User: The target is an E2 ubiquitin-conjugating enzyme from Spirurina.

Target sequence: MSSTNSTSQSALLLKRQLQDLKRSPVEGFSAGLRGDVEDIYKWEVVVLGPPDTPYEGGVFRATLDFPVDYPQRPPKMRFTSKIWHPNIDINGNVCISILHEPGDDRYGYEKPEERWLPVHTVETILLSVISMLADPNYESPANVDAANIPENAS

Starting minibinder: DAEKKLREAAESGAKKAIISADPDDLDSSLVLSKEMLERAVKNPKALKSLGKLIEEAGDGYVIPVR

Predicted starting complex, target first:
Amino acid sequence: MSSTNSTSQSALLLKRQLQDLKRSPVEGFSAGLRGDVEDIYKWEVVVLGPPDTPYEGGVFRATLDFPVDYPQRPPKMRFTSKIWHPNIDINGNVCISILHEPGDDRYGYEKPEERWLPVHTVETILLSVISMLADPNYESPANVDAANIPENAS
Amino acid sequence: DAEKKLREAAESGAKKAIISADPDDLDSSLVLSKEMLERAVKNPKALKSLGKLIEEAGDGYVIPVR
Repeated sequence: MSSTNSTSQSALLLKRQLQDLKRSPVEGFSAGLRGDVEDIYKWEVVVLGPPDTPYEGGVFRATLDFPVDYPQRPPKMRFTSKIWHPNIDINGNVCISILHEPGDDRYGYEKPEERWLPVHTVETILLSVISMLADPNYESPANVDAANIPENAS
Repeated sequence: DAEKKLREAAESGAKKAIISADPDDLDSSLVLSKEMLERAVKNPKALKSLGKLIEEAGDGYVIPVR
């Protein structure tokens, strides 16, 4: 007898957000579950490099790992394809303010309204990632070398 | 041939395309928007890379949606 966990508010919300993205995809992104449809908390994302950026023509894979108390805390986004960007660290972790927990002392310089808020959705996360790829933040880099030697440097 | 299927979906006027290894399992599918399809077919590097990704997923299905 299969057990249902459909009473989980996080899982129901994530299923709705995945369905919304499949109906109306974010430009340049494709999202689905990572090979195991039983784990709504583990998604994969395919990103087409934005035009007029060093990433144009590239196809990049990333994962989203959601906490069990989503949307109270943000997911972790990690590129599994190689990508050279100031706001993506050497392990592929995406480091932008929208994905940072409120009260995390490591990012105390960020304005609280720029950090994660429960009103955010996967759609708003993906829109912020597109903006990051098109307009890197060089002032607080996760990859200092990429901030000094950008992707399009020879 | 994933690249051919992607080009055919774009040429057919599809509003999006669904990439799935199992057409009955839409949760594991990937959805390409119309804009993503158009950008991919116009850029040979992107089309090749996307086609390879689909083929690495084990002969994924490309289902145009109008």

All structures and binding outcomes here are computed predictions, not measurements.

The first candidate changes binder Met36, in helix 2, which rests against target Gly28, Phe29, Ser30 and Leu48. Does p.Met36Val cost us anything in binding?

Reply: Yes, predicted binding drops, and the candidate has no reliable placement on the target. Short, branched valine probably cannot span the surface that methionine covers. The starting design remains the parent sequence, which changes only when a candidate improves on it.

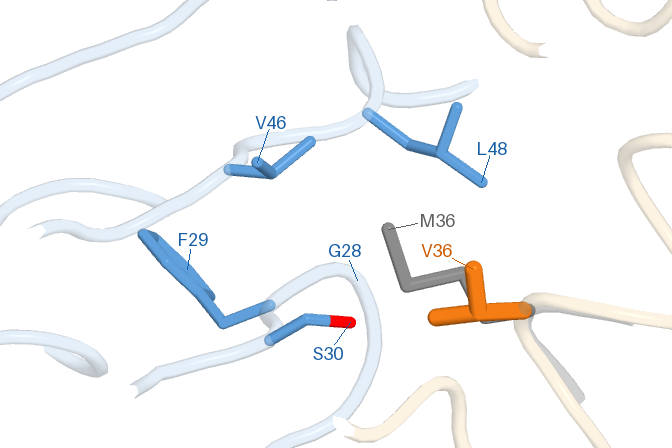
The p.Met36Val site, with the old side chain gray, the new one orange, and target residues including Gly28, Phe29, Ser30 and Leu48 blue. Only one of the repeated predictions is pictured each time, with dashes for its possible hydrogen bonds; the text follows the consensus of the predictions, so the two can differ.

User: Binder loop residue Asp25 has no steady contact, while Leu30 in strand 2 touches target Ala31 and Val46. What do p.Asp25Asn and p.Leu30Val do to the strength of the complex?

Reply: They are predicted to weaken it, leaving the binding geometry uncertain. Valine may fall short of the target's strands, though either substitution could be responsible.

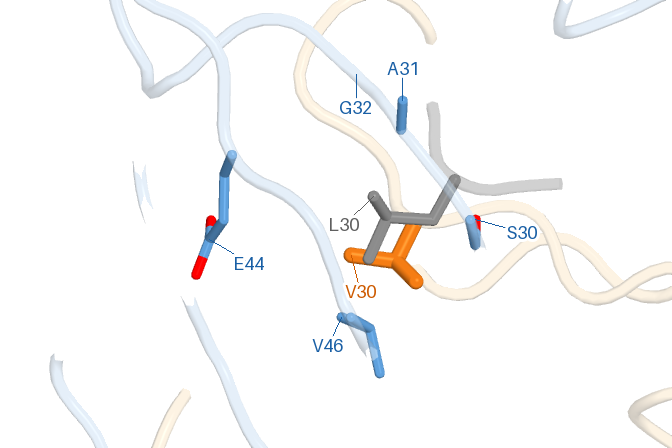
The p.Leu30Val site with target Ser30, Ala31 and Val46.

User: In binder helix 2, Met36 covers the patch around target Gly28, and Arg39 lies against target Leu48 and hydrogen-bonds to the Gly49 backbone. With p.Met36Trp and p.Arg39Ser, would the complex be more or less stable?

Reply: Less stable, by prediction, and no dependable arrangement emerges. Tryptophan may be too bulky, and serine is probably too short for arginine's hydrogen bond, but their effects cannot be separated.

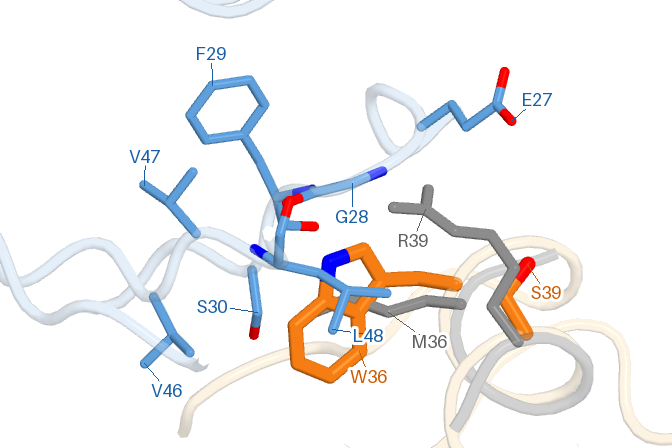
The p.Met36Trp and p.Arg39Ser sites with target Gly28, Phe29, Ser30 and Leu48.

User: Binder Ala46, in helix 3, sits against target Gly57, their backbones hydrogen-bonded. Can p.Ala46Trp, together with p.Met36Val at the target's Gly28 patch, be regarded as beneficial?

Reply: No, the pair is predicted to be detrimental, and its contacts are unresolved. Since p.Met36Val is unfavorable alone, this says little about tryptophan at position 46.

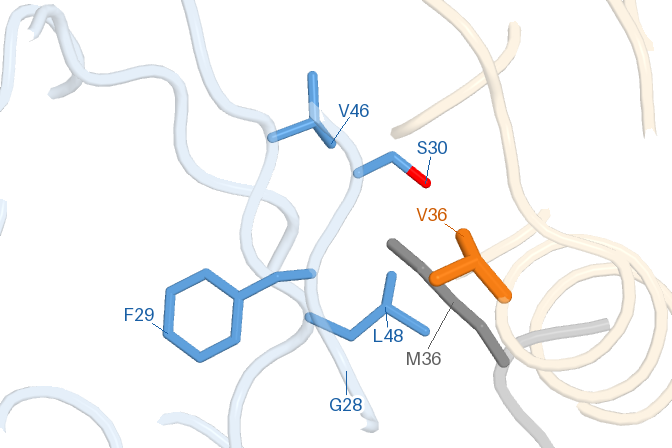
The p.Met36Val site with target Gly28, Phe29, Ser30 and Leu48.

User: Determine whether binding rises after p.Leu30Phe, where the binder's leucine meets target Ala31 and Val46.

Reply: No, predicted binding stays flat. The ring keeps those partners and adds target Ser30, Gly32 and Glu44, while binder Asp27 gains a backbone hydrogen bond to target Lys22. There seems to be room for an aromatic group, but the wider contact brings no clear advantage here, so the parent sequence keeps leucine.

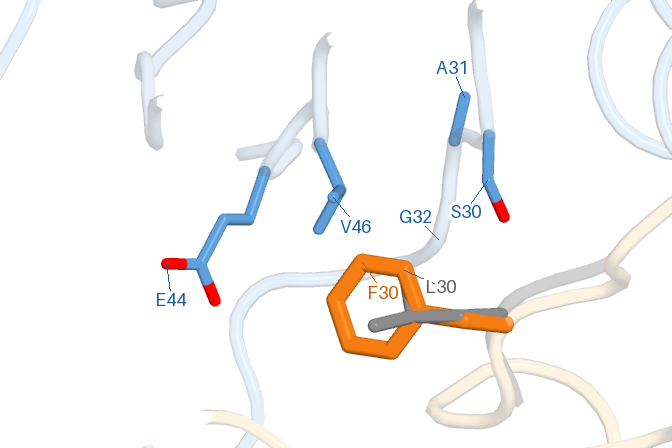
The p.Leu30Phe site with target Ser30, Ala31, Gly32, Glu44 and Val46.

User: Binder loop residue Asn43 grazes target Glu56 and Gly57, and Leu53 in helix 3 leans on target Val46 and Arg61. Is the candidate with p.Asn43Glu and p.Leu53Phe better, worse or the same as the parent sequence?

Reply: Worse in predicted binding, with no trustworthy bound structure. The new negative charge might repel target Glu56, or the rigid ring might fit poorly beside target Val46.

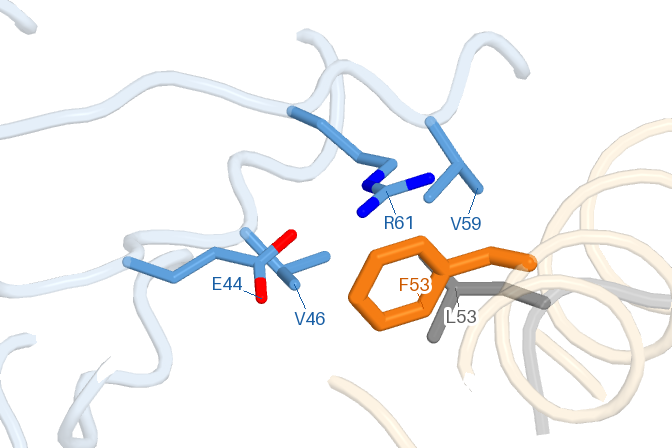
The p.Leu53Phe site with target Glu44, Val46, Val59 and Arg61.

User: Binder loop residue Asp27 touches target Leu33 and shares a backbone hydrogen bond with it. Does p.Asp27Gln cost any binding?

Reply: No, binding is expected to hold. Glutamine keeps no steady target contact, which suggests that this attachment to Leu33 is dispensable. Without a gain, aspartate stays.

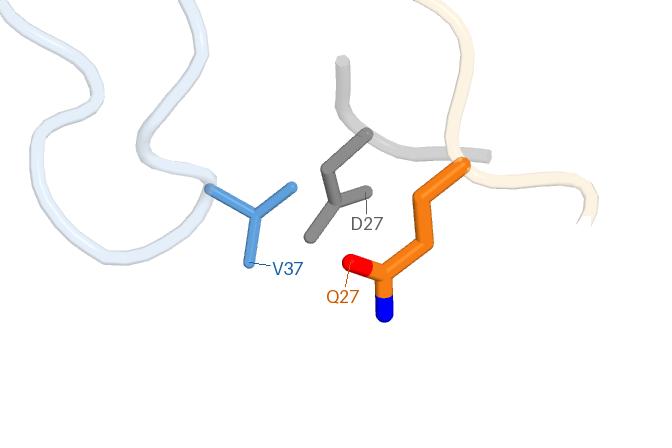
The p.Asp27Gln site with target Val37, the old binder overlaid on the new pose.

User: What does p.Leu53Val, shortening the binder side chain that meets target Val46 and Arg61, do to the strength of the complex?

Reply: Nothing notable in the prediction. Valine still reaches target Arg61 but loses Val46, so a smaller nonpolar residue appears sufficient.

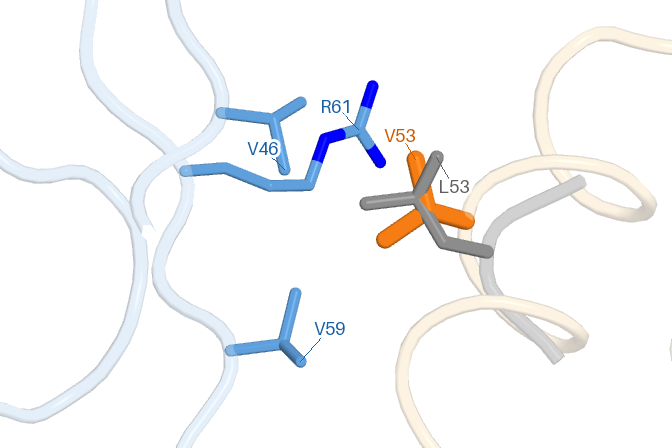
The p.Leu53Val site with target Val46, Val59 and Arg61.

User: Binder Leu32, in strand 2, only brushes target Ser30. If p.Leu32Ser went in along with p.Leu53Met, beside target Val46 and Arg61, would the complex be more or less stable?

Reply: About equally stable, as modelled. The new serine hydrogen-bonds to target Ser30, and methionine preserves the contacts of Leu53. A surface hydrogen bond may bring little because it replaces bonds to water. Neither substitution is kept.

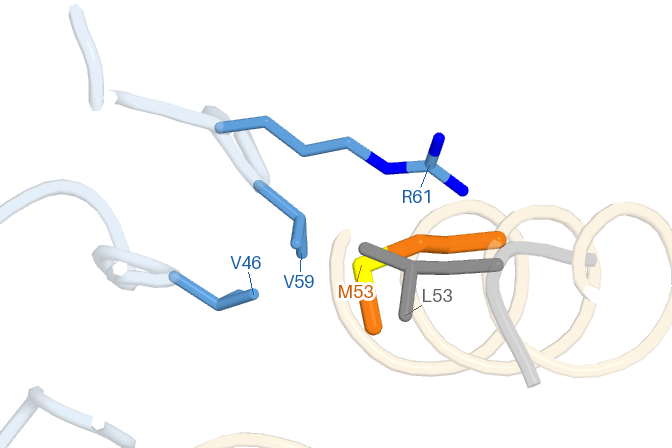
The p.Leu53Met site with target Val46, Val59 and Arg61.

User: Binder Leu30 contacts target Ala31 and Val46, and binder Arg39 holds target Leu48 and the Gly49 backbone. Can p.Leu30Val with p.Arg39Lys be regarded as beneficial?

Reply: No, the pair is predicted to be strongly detrimental, and the binder finds no convincing position. Lysine keeps the charge but lacks arginine's flat, hydrogen-bonding guanidinium group, which may matter here. The shorter residue at position 30 could contribute too.

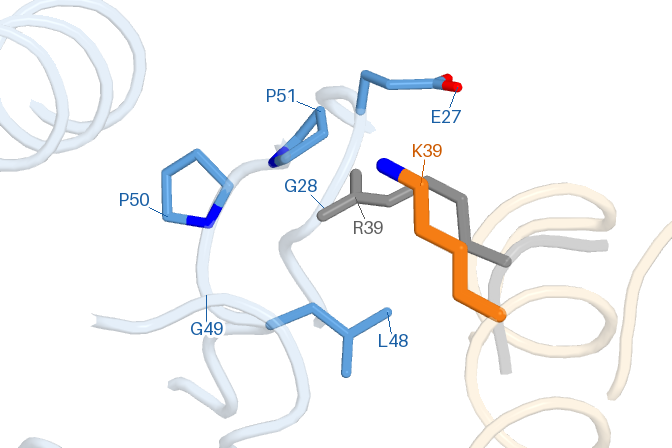
The p.Arg39Lys site with target Leu48, Gly49, Pro50 and Pro51.

User: Determine whether binding rises when that same p.Arg39Lys comes with p.Leu53Ser, replacing the leucine against target Val46 and Arg61.

Reply: No, computed binding falls steeply, and no contacts can be assigned with confidence. Besides any cost of losing arginine, small polar serine probably gives up the nonpolar contact that leucine, valine and methionine supply.

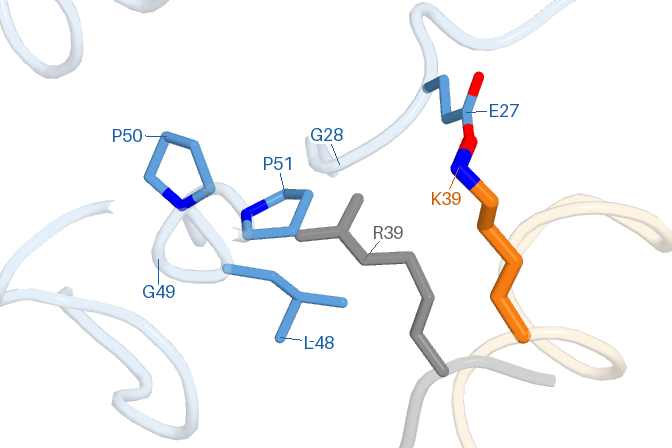
The p.Arg39Lys site with target Glu27, Gly28, Leu48 and Gly49.

User: Next come p.Asp25Tyr, at the binder loop position without a steady partner, and p.Arg39Trp, at the contact with target Leu48 and Gly49. Is this candidate better, worse or the same?

Reply: Worse, according to the prediction, with its placement in doubt. Tryptophan could cover a leucine but is unlikely to reproduce arginine's reach to the backbone. An effect of the tyrosine cannot be excluded.

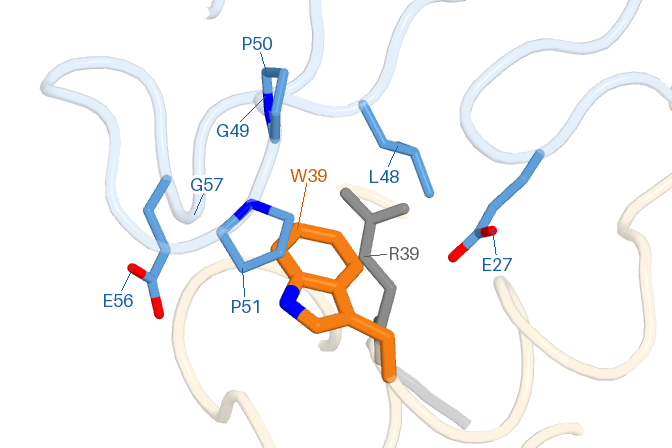
The p.Arg39Trp site with target Leu48, Gly49, Glu56 and Gly57.

User: Binder Glu35, in helix 2, lies against target Glu27. Does p.Glu35His cost us anything?

Reply: No, predicted binding holds, although histidine makes no lasting contact. Relief from neighboring negative charges may offset the lost packing, or the position may simply matter little. The parent sequence is unchanged.

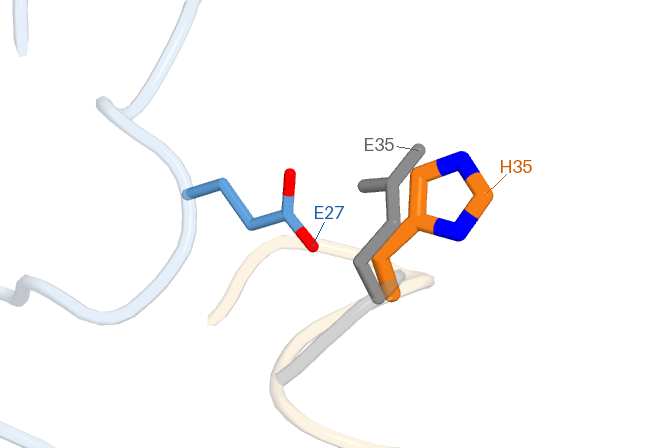
The p.Glu35His site with target Glu27.

User: Binder Val31, in strand 2, touches target Lys22 and makes a backbone hydrogen bond to Ser30, while binder Ala46 is bonded to the target's Gly57 backbone. What do p.Val31Asp and p.Ala46Phe do to the strength of the complex?

Reply: Its modelled strength hardly changes. Aspartate keeps the backbone bond and forms a salt bridge with target Lys22. Phenylalanine spreads over target Leu48, Glu56, Gly57 and Gly58, but the bond to Gly57 disappears. Each site trades one interaction for another, plausibly without net benefit, and neither substitution is carried forward.

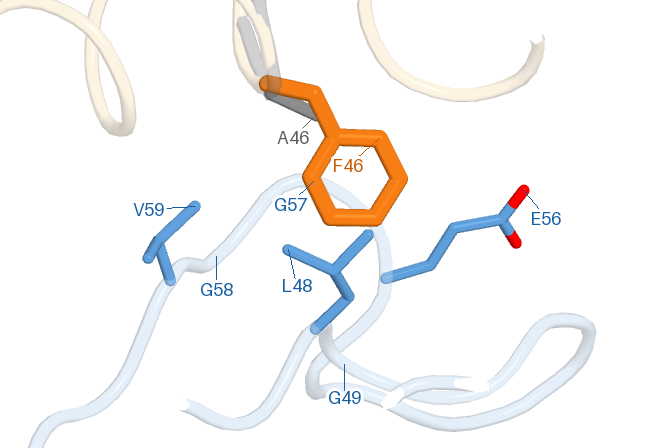
The p.Ala46Phe site with target Leu48, Glu56, Gly57 and Gly58.

User: Binder loop residue Leu26 makes a backbone hydrogen bond to target Lys22, and Ser49 in helix 3 rests on target Val59. With p.Leu26Tyr and p.Ser49Gly, would the complex be more or less stable?

Reply: More stable, by prediction, and both substitutions enter the parent sequence. Tyrosine retains the hydrogen bond and also lies against Lys22, glycine only skims Val59, and binder Asp27 now touches target Leu18. An aromatic ring along lysine's hydrocarbon stem is a plausible source of the gain, but glycine could also help the helix settle.

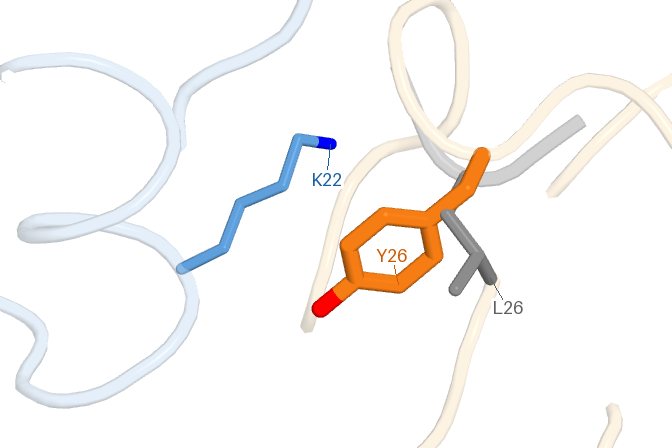
The p.Leu26Tyr site with target Lys22.

User: In this parent sequence, binder Leu30 touches target Ser30, Ala31 and Val46. Can p.Leu30Phe be regarded as beneficial here?

Reply: Yes, it is predicted to be beneficial, and it is kept. The ring holds those contacts and extends to target Glu44, probably covering the strand surface more fully. The same substitution is neutral in the starting design, so its value seems to depend on binder Tyr26, Gly49 or both. The contacts do not show why.

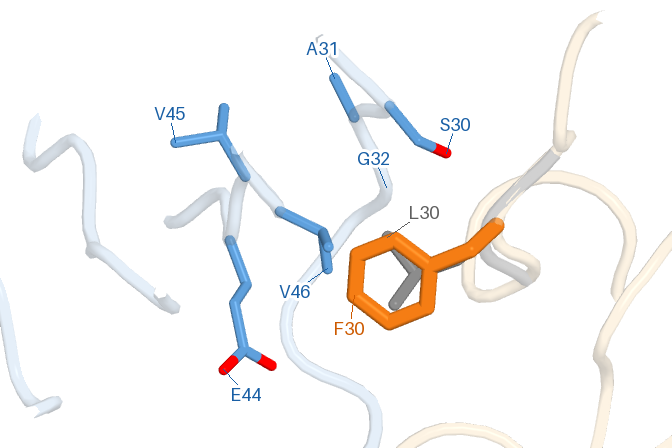
The p.Leu30Phe site with target Ser30, Ala31, Glu44 and Val46.

User: Binder Arg39 still engages target Leu48 and Gly49, and the binder's own Gly49 lightly touches target Val59. Determine whether binding rises after p.Arg39Lys and p.Gly49Ser.

Reply: No, predicted binding falls sharply, leaving no credible bound arrangement. Serine is accommodated in the starting design, whereas every candidate with Lys39 fares far worse than its parent. That points to the lysine, although it is not tested alone.

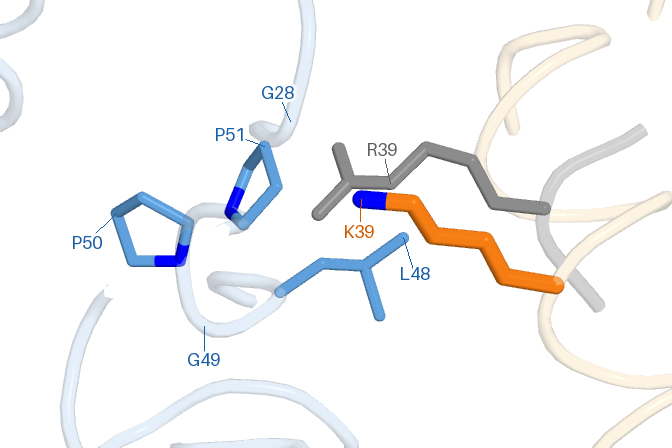
The p.Arg39Lys site with target Gly28, Leu48, Gly49 and Pro50.

User: Binder Lys4, in helix 1, has no steady target contact, and Lys45 in helix 3 touches target Gly57. Is the candidate with p.Lys4Glu and p.Lys45Arg better, worse or the same?

Reply: Better in predicted binding, and both join the parent sequence. Arginine hydrogen-bonds to the backbone of target Glu56 and lies across Gly57 and Gly58. Binder Glu4 has no steady partner, and Met36 loses touch with target Phe29 and Ser30. Glycines leave the backbone accessible to a flat guanidinium group, making arginine the likelier contributor, though a charge effect from Glu4 remains possible.

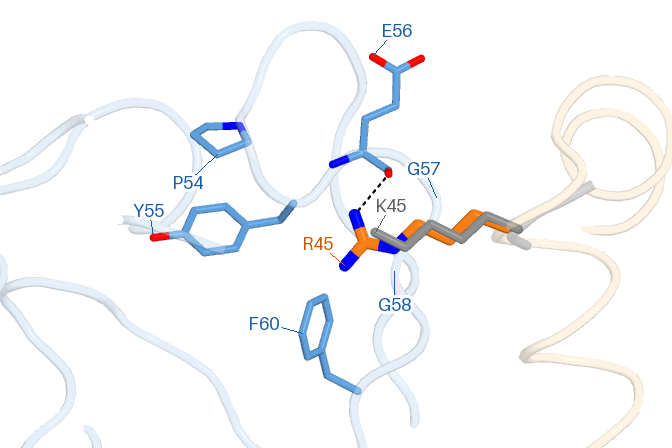
The p.Lys45Arg site with target Glu56, Gly57 and Gly58.

User: Binder Leu53 still sits against target Val46 and Arg61. Does p.Leu53Asp cost us anything in binding?

Reply: Yes, a large loss is predicted, and the binder can no longer be placed reliably. Although target Arg61 offers an opposite charge, aspartate probably removes nonpolar packing and puts a poorly hydrated carboxylate beside Val46. Leucine stays.

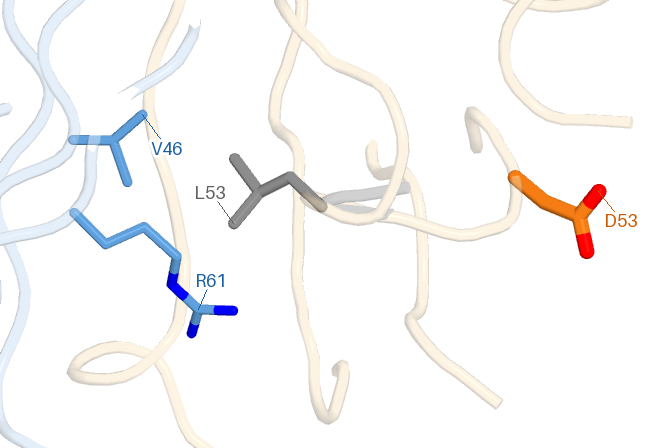
The p.Leu53Asp site with target Val46 and Arg61, the candidate overlaid on the parent's pose.

User: Which design comes out best overall?

Reply: The one carrying p.Lys4Glu, p.Leu26Tyr, p.Leu30Phe, p.Lys45Arg and p.Ser49Gly. It is predicted to bind far better than the starting design, with a confidently modelled interface.

Final sequence: DAEEKLREAAESGAKKAIISADPDDYDSSFVLSKEMLERAVKNPRALKGLGKLIEEAGDGYVIPVR

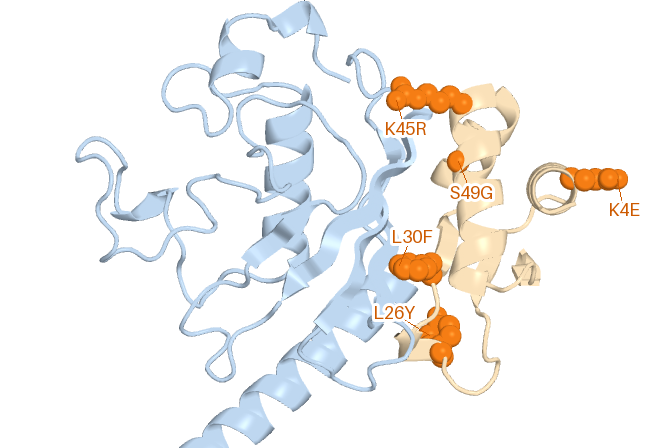
The whole final complex, with the target pale blue, the binder pale orange and the side chains that differ from the start as orange spheres.

User: What does this target want from a binder?

Reply: The predictions favor nonpolar cover for the target's strands: binder Phe30 over target Ala31 and Val46, Met36 reaching target Gly28 and Leu48, and Leu53 against target Val46 and Arg61. Valine or methionine also appears acceptable at position 53. Binder Leu50 covers target Val59, and binder Glu56 forms a salt bridge with target Arg61, though neither is varied.

Around that patch, they favor arginines that reach the target's backbone, Arg39 to target Gly49 and Arg45 to target Glu56. Target Lys22 is held by binder Tyr26, Asp27, Ser29 and Val31. The support for Tyr26 is shared with binder Gly49, and that for Arg45 with Glu4.

They disfavor valine at binder position 36 and especially aspartate at 53. On evidence from paired substitutions only, they also argue against valine at 30, tryptophan at 36, serine or phenylalanine at 53, and replacing Arg39, even with lysine.